The binder covers a patch of β-strands and adjoining loops on the FAD-binding FR-type domain of maize nitrate reductase [NADH] 1. This surface mixes basic side chains with aliphatic residues, a tyrosine and accessible backbone groups. The binder is an antibody Fv, numbered sequentially along each chain.

Target: REKIHCRLVGKKELSRDVRLFRFSLPSPDQVLGLPIGKHIFVCASIEGKLCMRAYTPTSMVDEIGHFDLLVKVYFKNEHPKFPNGGLMTQYLDSLPVGSYIDVKGPLGHVEYT

Starting design: VH: QVQLQESGPGLVKPSETLSLTCTVSGFSVEDYLVHWVRQAPGKGLEWLGVIGTFGSTDYNTPFTSRLTISVDTSKNQFSLKLSSVTAADTAVYYCARDDEGSFDHWGQGTLVTVSS VL: EIVLTQSPDFQSVTPKEKVTITCRASQSVKSFLHWYQQKPDQSPKLLIKHIKTLESGIPSRFSGSGSGTDFTLTINSLEAEDAATYYCQQLDLGRATFGQGTKLEIK

The two are predicted to dock like this:
Amino acid sequence: REKIHCRLVGKKELSRDVRLFRFSLPSPDQVLGLPIGKHIFVCASIEGKLCMRAYTPTSMVDEIGHFDLLVKVYFKNEHPKFPNGGLMTQYLDSLPVGSYIDVKGPLGHVEYT
Amino acid sequence: QVQLQESGPGLVKPSETLSLTCTVSGFSVEDYLVHWVRQAPGKGLEWLGVIGTFGSTDYNTPFTSRLTISVDTSKNQFSLKLSSVTAADTAVYYCARDDEGSFDHWGQGTLVTVSS
Amino acid sequence: EIVLTQSPDFQSVTPKEKVTITCRASQSVKSFLHWYQQKPDQSPKLLIKHIKTLESGIPSRFSGSGSGTDFTLTINSLEAEDAATYYCQQLDLGRATFGQGTKLEIK
Repeated sequence: REKIHCRLVGKKELSRDVRLFRFSLPSPDQVLGLPIGKHIFVCASIEGKLCMRAYTPTSMVDEIGHFDLLVKVYFKNEHPKFPNGGLMTQYLDSLPVGSYIDVKGPLGHVEYT
Repeated sequence: QVQLQESGPGLVKPSETLSLTCTVSGFSVEDYLVHWVRQAPGKGLEWLGVIGTFGSTDYNTPFTSRLTISVDTSKNQFSLKLSSVTAADTAVYYCARDDEGSFDHWGQGTLVTVSS
Repeated sequence: EIVLTQSPDFQSVTPKEKVTITCRASQSVKSFLHWYQQKPDQSPKLLIKHIKTLESGIPSRFSGSGSGTDFTLTINSLEAEDAATYYCQQLDLGRATFGQGTKLEIK
């Protein structure tokens, strides 16, 4: 349940619509510690609405001080069934380097209350 | 010990490109964000931009068309290029290390004068 | 863009007196507000980070307070060496901005 604040320290464009985002953890000595079968939630207020999406980091569980997300960005007007695209992925792609996000987890079998 | 040092030509002609380097020691360029800040003579501090991991950058809006910040990790050096300069670009230019949003270490600054 | 407005622009002060400098943000910067001291012909020097945390080596006569949009730097017994220009700085959304500066002079 407790949120941690993670800082966007790098963004790498792997293709037109795929990004590698590196986020620092609150302490340089900290590990994310993501168990098998678990994920984190990225939380943001986007256009006045609270949004929360699950992500599985691509970084190793024992990496110190950071974690990485591999994200496909779903832009507006690229798929006829989803004209507005992906709200969270476009938000992440819009973040300046040095911005913070809120993260919950690692979670899996723990009920959110 | 953490150190940053700016270097480059002190005089640049109008319409040309200002080019500076920031050489760092005492920390890895891959572990910290680095910012460029300038100060016109007798004026306040003006943020120019930031560079982070993977060479990711963000620039202050007035400079987006003229500013390039880059890093050479093998040399522990950051670079700044500002194109199409005018007299308004005369300033002391600083590089500074970002530690959780504060700038805890600054270079000594280098004065660049734009004059014919 | 977040604008930081400092007050006053200038202040002439007597040693050993208490000095207060304010910084007002155009929108909330949460806890991402920092203070710097700059003496003539020198680089800025970090004094206080995250509103109230004193940087290592900074004398305890310096303190910071505030929240949201209104912040204060206090010098609780001014010394002659404190004559300088002081800047607040924010970095909440990845883009830094600075206040216009407050110059302190000794009477």

Initially, the heavy-chain CDR-H2 loop lies against target Val9 through Lys12 and reaches Leu20 and Arg22. CDR-H3 meets target Arg7 and Tyr100, while the light chain contacts target Ser99 and Tyr100. All structures, and every gain, loss or lack of change described here, are computed rather than measured. Each candidate is compared with the baseline, the best design up to that point.

## Candidate 1

Heavy-chain Asp58Asn + light-chain Leu93Lys replaces an aspartate resting on target Pro96 and a leucine whose backbone hydrogen-bonds to target Ser99. Predicted binding is essentially unchanged, and the baseline stays. Both new residues only graze the target near Pro96 and Val97, suggesting that neither original contact is critical.

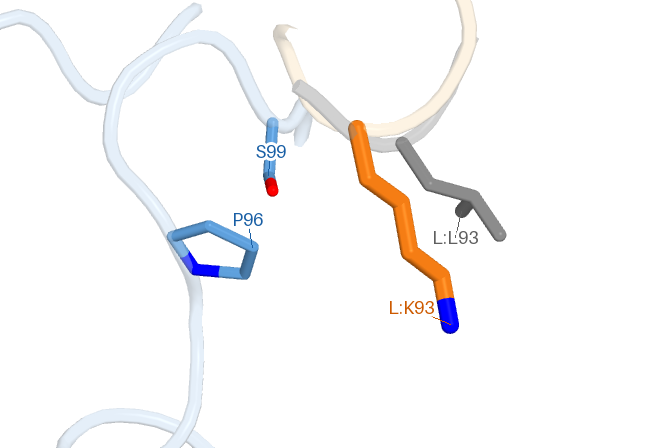
Light-chain Leu93Lys beside target Pro96 and Ser99, with the old side chain gray, the new one orange and target residues blue. Throughout, dashed lines are the polar contacts of just the one model drawn; the text follows the consensus of the predictions, so the two can differ.

## Candidate 2

Light-chain Leu93Thr alters only the residue bonded to target Ser99. The result is a slight predicted gain, and this becomes the baseline. Threonine merely brushes target Pro96 and Ser99, without the hydrogen bond, so the contacts do not explain the gain.

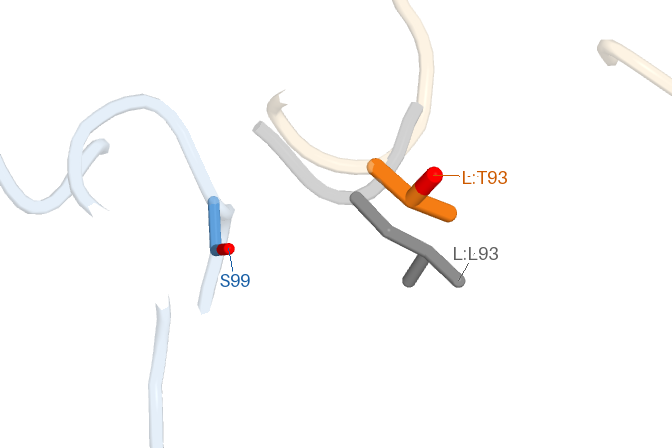
Light-chain Leu93Thr beside target Ser99.

## Candidate 3

Heavy-chain Phe54Gln + Thr57Leu accompanies light-chain Thr93Trp. The phenylalanine nestles among target Gly10, Lys11, Lys12, Leu20 and Arg22; the heavy-chain threonine skims target Val97, and the light-chain one Pro96 and Ser99. A large predicted loss follows, and the baseline stands. The binder cannot be placed reliably. Removing the well-packed ring is a plausible cause, although any of the three substitutions may contribute.

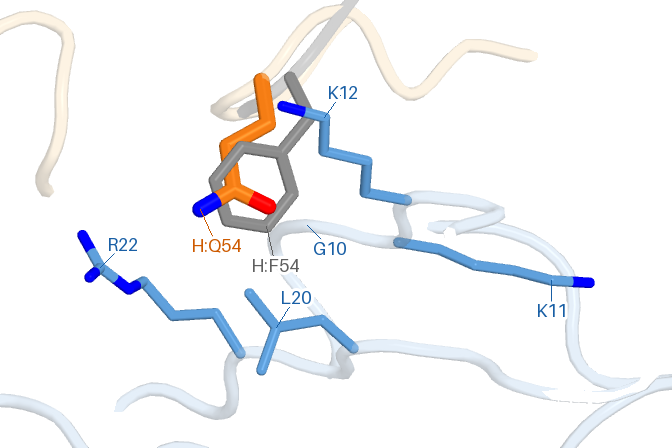
Heavy-chain Phe54Gln with target Gly10, Lys11, Lys12, Leu20 and Arg22.

## Candidate 4

Heavy-chain Ser56Ala is combined with light-chain Ile51Ala + Asp92Tyr. The serine touches target Gly10 and hydrogen-bonds to the Lys11 backbone, the isoleucine has no consistent contact, and the aspartate grazes target Tyr100. The modelled effect is neutral, and nothing is carried forward. Heavy-chain Ala56 sits against target Gly10 and Lys11, perhaps offsetting the missing hydroxyl, while light-chain Tyr92 makes only glancing contacts.

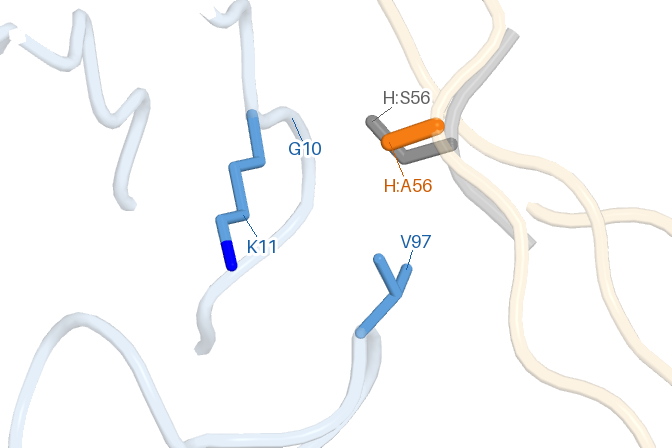
Heavy-chain Ser56Ala with target Gly10, Lys11 and Val97.

## Candidate 5

Heavy-chain Phe54Trp + Glu100Trp and light-chain Gly94Thr alter the ring beside target Leu20, a glutamate hydrogen-bonded to target Tyr100, and a glycine skirting target Val97 through Ser99. Predicted binding holds about level, leaving the baseline in place. Heavy-chain Trp54 preserves the ring's contacts and adds target Phe21. Heavy-chain Trp100 spreads over a patch including target Arg7, Pro26 and Tyr100, and light-chain Thr94 meets target Pro96. Broader contact alone is apparently not enough.

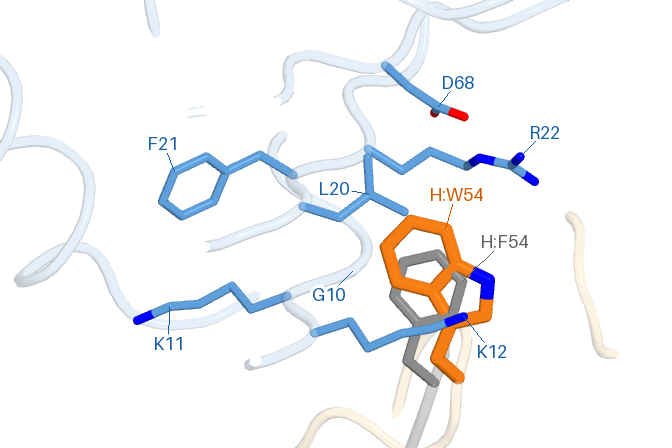
Heavy-chain Phe54Trp with target Gly10 through Lys12 and Leu20 through Arg22.

## Candidate 6

Heavy-chain Phe54Gln + Glu100Trp and light-chain Phe32Val replace the same ring and two residues contacting target Tyr100. The modelled interface deteriorates, and the candidate is dropped. Tryptophan again packs broadly and valine still meets target Tyr100, but glutamine retains only a faint contact with target Lys12. Lost packing at heavy-chain position 54 is a likely contributor, though it is not isolated.

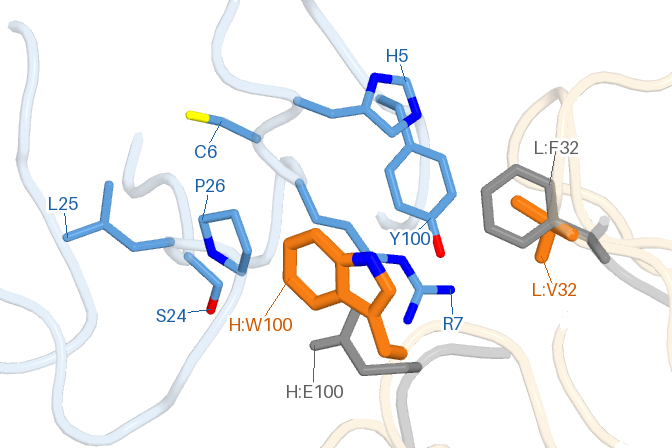
Heavy-chain Glu100Trp + light-chain Phe32Val near target His5, Arg7, Pro26 and Tyr100.

## Candidate 7

Heavy-chain Thr57Leu changes a residue at the fringe of target Val97. It is predicted to diminish binding and is not retained. Leucine remains equally peripheral, while heavy-chain Leu33 loses its contact with target Val97 and other contacts form elsewhere. These shifts offer no clear explanation; threonine may help maintain the loop's shape.

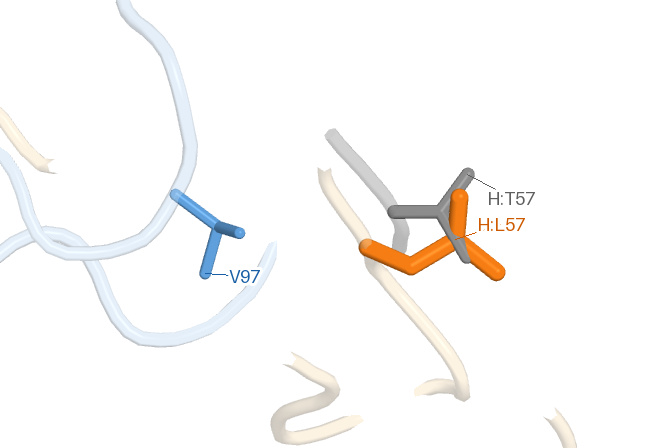
Heavy-chain Thr57Leu beside target Val97.

## Candidate 8

Heavy-chain Gly52Leu + Asp98Gln comes with light-chain Leu91Tyr. The glycine lies near target Val9 and Val97, the aspartate forms a salt bridge with target Arg7, and the leucine brushes that arginine. The predicted loss is large, so the baseline remains. No dependable binding arrangement emerges. Crowding at the former glycine and removal of the charge pair are both possible causes.

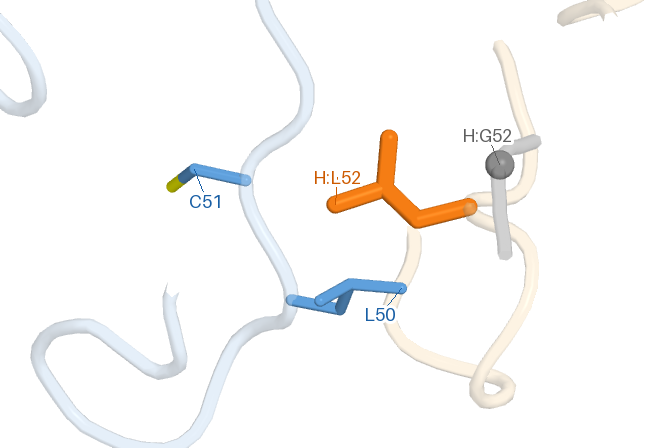
Heavy-chain Gly52Leu near target Leu50 and Cys51, with the old binder superposed on the new pose.

## Candidate 9

Heavy-chain Thr53Gln + light-chain Asp92Tyr replaces a threonine that contacts target Val9, including a hydrogen bond between backbones, and the aspartate near target Tyr100. The modelled interface improves, and both substitutions enter the baseline. Glutamine keeps the Val9 interactions and hydrogen-bonds to target Arg22, probably through its longer reach. The new tyrosine lies against target Tyr100 and pairs with its backbone, while light-chain Thr93 and Gly94 gain hydrogen bonds to target Tyr100 and Ser99, respectively. Either substitution could contribute, although this tyrosine brought no net gain alongside the changes in candidate 4.

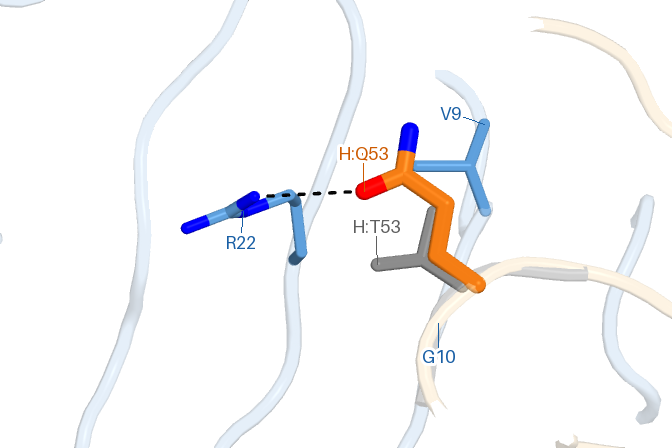
Heavy-chain Thr53Gln with target Val9, Gly10 and Arg22.

## Candidate 10

Heavy-chain Leu33Gln + Phe54Glu and light-chain Tyr92Asp affect residues lying against target Val9, the Leu20 patch and Tyr100, respectively. Together they are predicted to diminish binding sharply and are discarded. The binder's position becomes uncertain. Exchanging three packing side chains for polar or charged ones probably removes too much nonpolar contact.

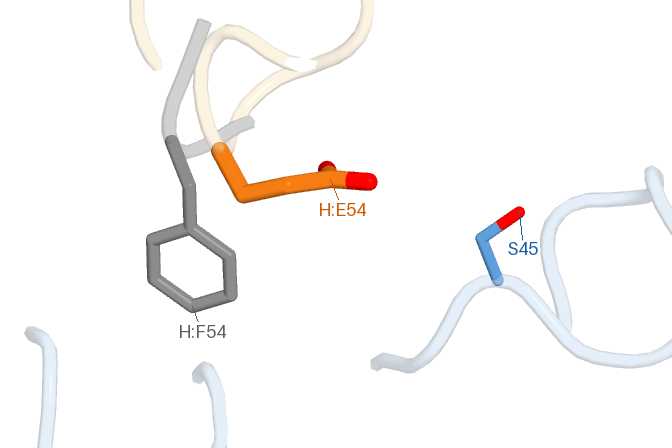
Heavy-chain Phe54Glu near target Ser45, with the old binder superposed on the new pose.

## Candidate 11

Heavy-chain Glu100Arg + Gly101Asn is paired with light-chain Phe32Tyr. The glutamate hydrogen-bonds to target Tyr100, the glycine skims target Arg7 and Tyr100, and the phenylalanine rests on target His5 and Tyr100. A slight predicted gain makes this the baseline. Asparagine now hydrogen-bonds to target Tyr100, the new tyrosine packs against it, and arginine makes little contact. Light-chain Tyr92 and Thr93 lose their interactions with that target residue, a trade that may explain the small margin.

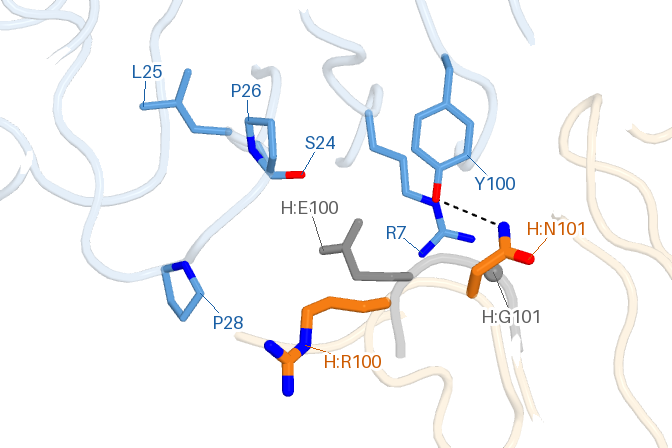
Heavy-chain Glu100Arg + Gly101Asn near target Arg7, Pro28 and Tyr100.

## Candidate 12

Heavy-chain Phe54Leu + Asp58Asn replaces the ring beside target Leu20 and the aspartate on target Pro96. Little change in binding is predicted, and the baseline is kept. Leucine preserves most of the ring's contacts, and asparagine hydrogen-bonds to the target Val97 backbone. A sufficiently long aliphatic side chain therefore seems able to stand in for the ring.

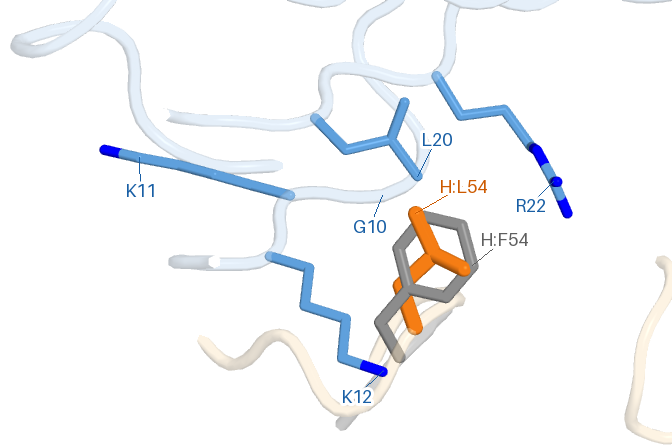
Heavy-chain Phe54Leu with target Gly10, Lys11, Lys12, Leu20 and Arg22.

## Candidate 13

Heavy-chain Phe54Gln + light-chain Gly94Leu changes that ring and the glycine bordering target Val97 through Ser99. The modelled interface deteriorates severely, and neither substitution is kept. With no reliable placement, new contacts cannot be assigned. Glutamine may be too polar for its site, and leucine may crowd or strain CDR-L3.

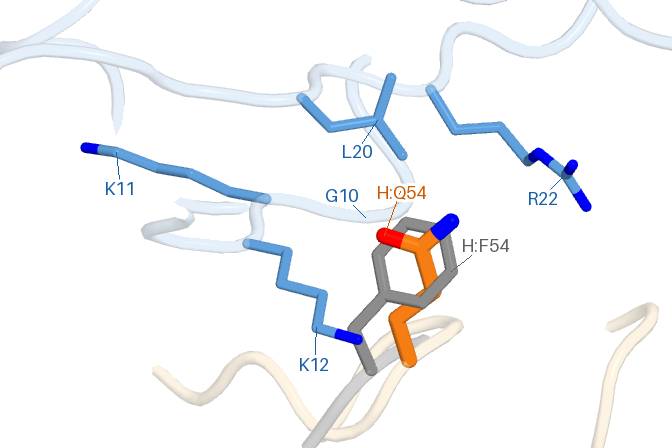
Heavy-chain Phe54Gln with target Gly10 through Lys12, Leu20 and Arg22.

## Candidate 14

Heavy-chain Phe54Val joins light-chain Tyr32Ile + Gly94Asn, altering the same ring and glycine as well as a tyrosine resting on target Tyr100. A large predicted loss leaves the baseline unchanged. The complex has no well-defined arrangement. Valine may be too short to span the ring's site, but the light-chain substitutions could also be responsible.

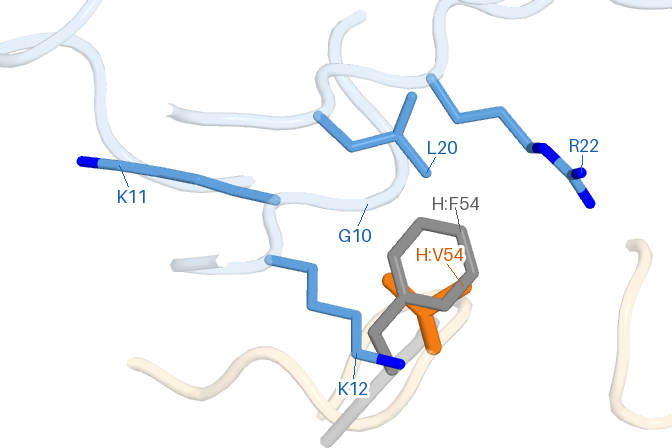
Heavy-chain Phe54Val with target Gly10 through Lys12, Leu20 and Arg22.

## Candidate 15

In heavy-chain Leu33Val + Val50Met + Gly52Phe, the original leucine packs against target Val9 and Val97, the valine grazes Val97, and the glycine grazes both. The combination is predicted to diminish binding greatly and is rejected. Phenylalanine contacts target Val9, Val97 and Gly98, but the new valine reaches only Val9 and methionine makes no lasting contact. Heavy-chain Ser56 also loses its hold on target Lys11, suggesting that the added bulk displaces CDR-H2.

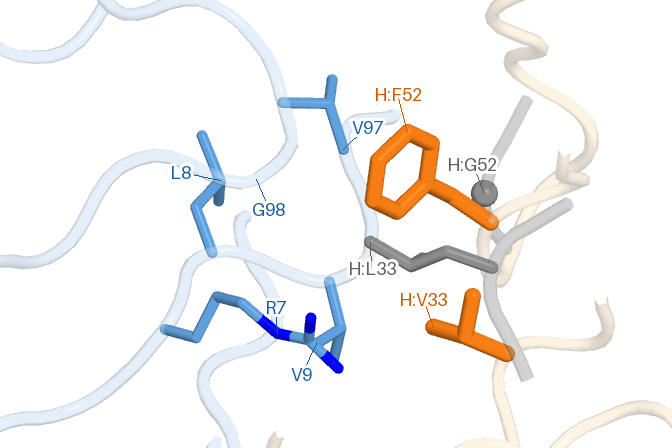
Heavy-chain Gly52Phe + Leu33Val near target Val9, Val97 and Gly98.

## Final design and target preferences

Candidate 11 is the best overall, with a large predicted gain over the start and a confidently modelled interface. It carries heavy-chain Thr53Gln + Glu100Arg + Gly101Asn and light-chain Phe32Tyr + Asp92Tyr + Leu93Thr.

Final design: VH: QVQLQESGPGLVKPSETLSLTCTVSGFSVEDYLVHWVRQAPGKGLEWLGVIGQFGSTDYNTPFTSRLTISVDTSKNQFSLKLSSVTAADTAVYYCARDDRNSFDHWGQGTLVTVSS VL: EIVLTQSPDFQSVTPKEKVTITCRASQSVKSYLHWYQQKPDQSPKLLIKHIKTLESGIPSRFSGSGSGTDFTLTINSLEAEDAATYYCQQLYTGRATFGQGTKLEIK

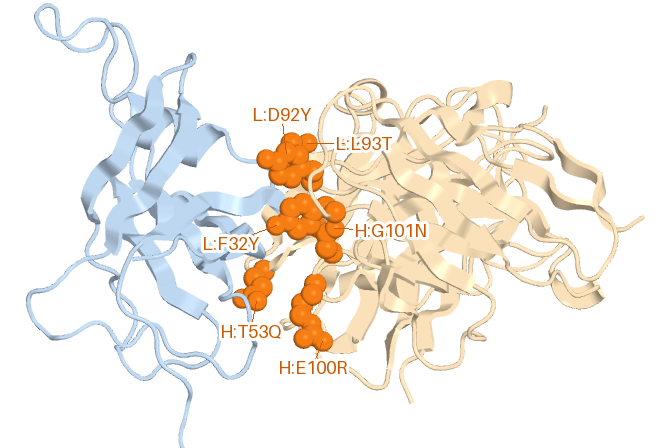
The final complex, with the target pale blue, the binder pale orange and side chains that differ from the start as orange spheres.

The predictions favor a sizeable hydrophobic residue at heavy-chain position 54, against target Gly10 through Lys12, Leu20 and Arg22. Although this patch is basic, its lysines and arginine have aliphatic stems that can support such packing. Phenylalanine is retained, and tryptophan and leucine appear tolerated. Glutamine, glutamate and valine occur only in predicted losses, always alongside other substitutions.

Nearby, the favored arrangement has heavy-chain Gln53 hydrogen-bonding to the target Val9 backbone and Arg22, and heavy-chain Ser56 to the target Lys11 backbone. Heavy-chain Leu33 covers target Val9 and Val97, and acidic heavy-chain Asp98 pairs with target Arg7. Target Tyr100 receives a polar partner in heavy-chain Asn101 and an aromatic neighbor in light-chain Tyr32.

The predictions argue against leucine at heavy-chain position 57. Less directly, because the evidence comes from combined substitutions, they also disfavor bulk at heavy-chain Gly52, loss of the salt bridge to target Arg7, and polar replacements for the main packing residues.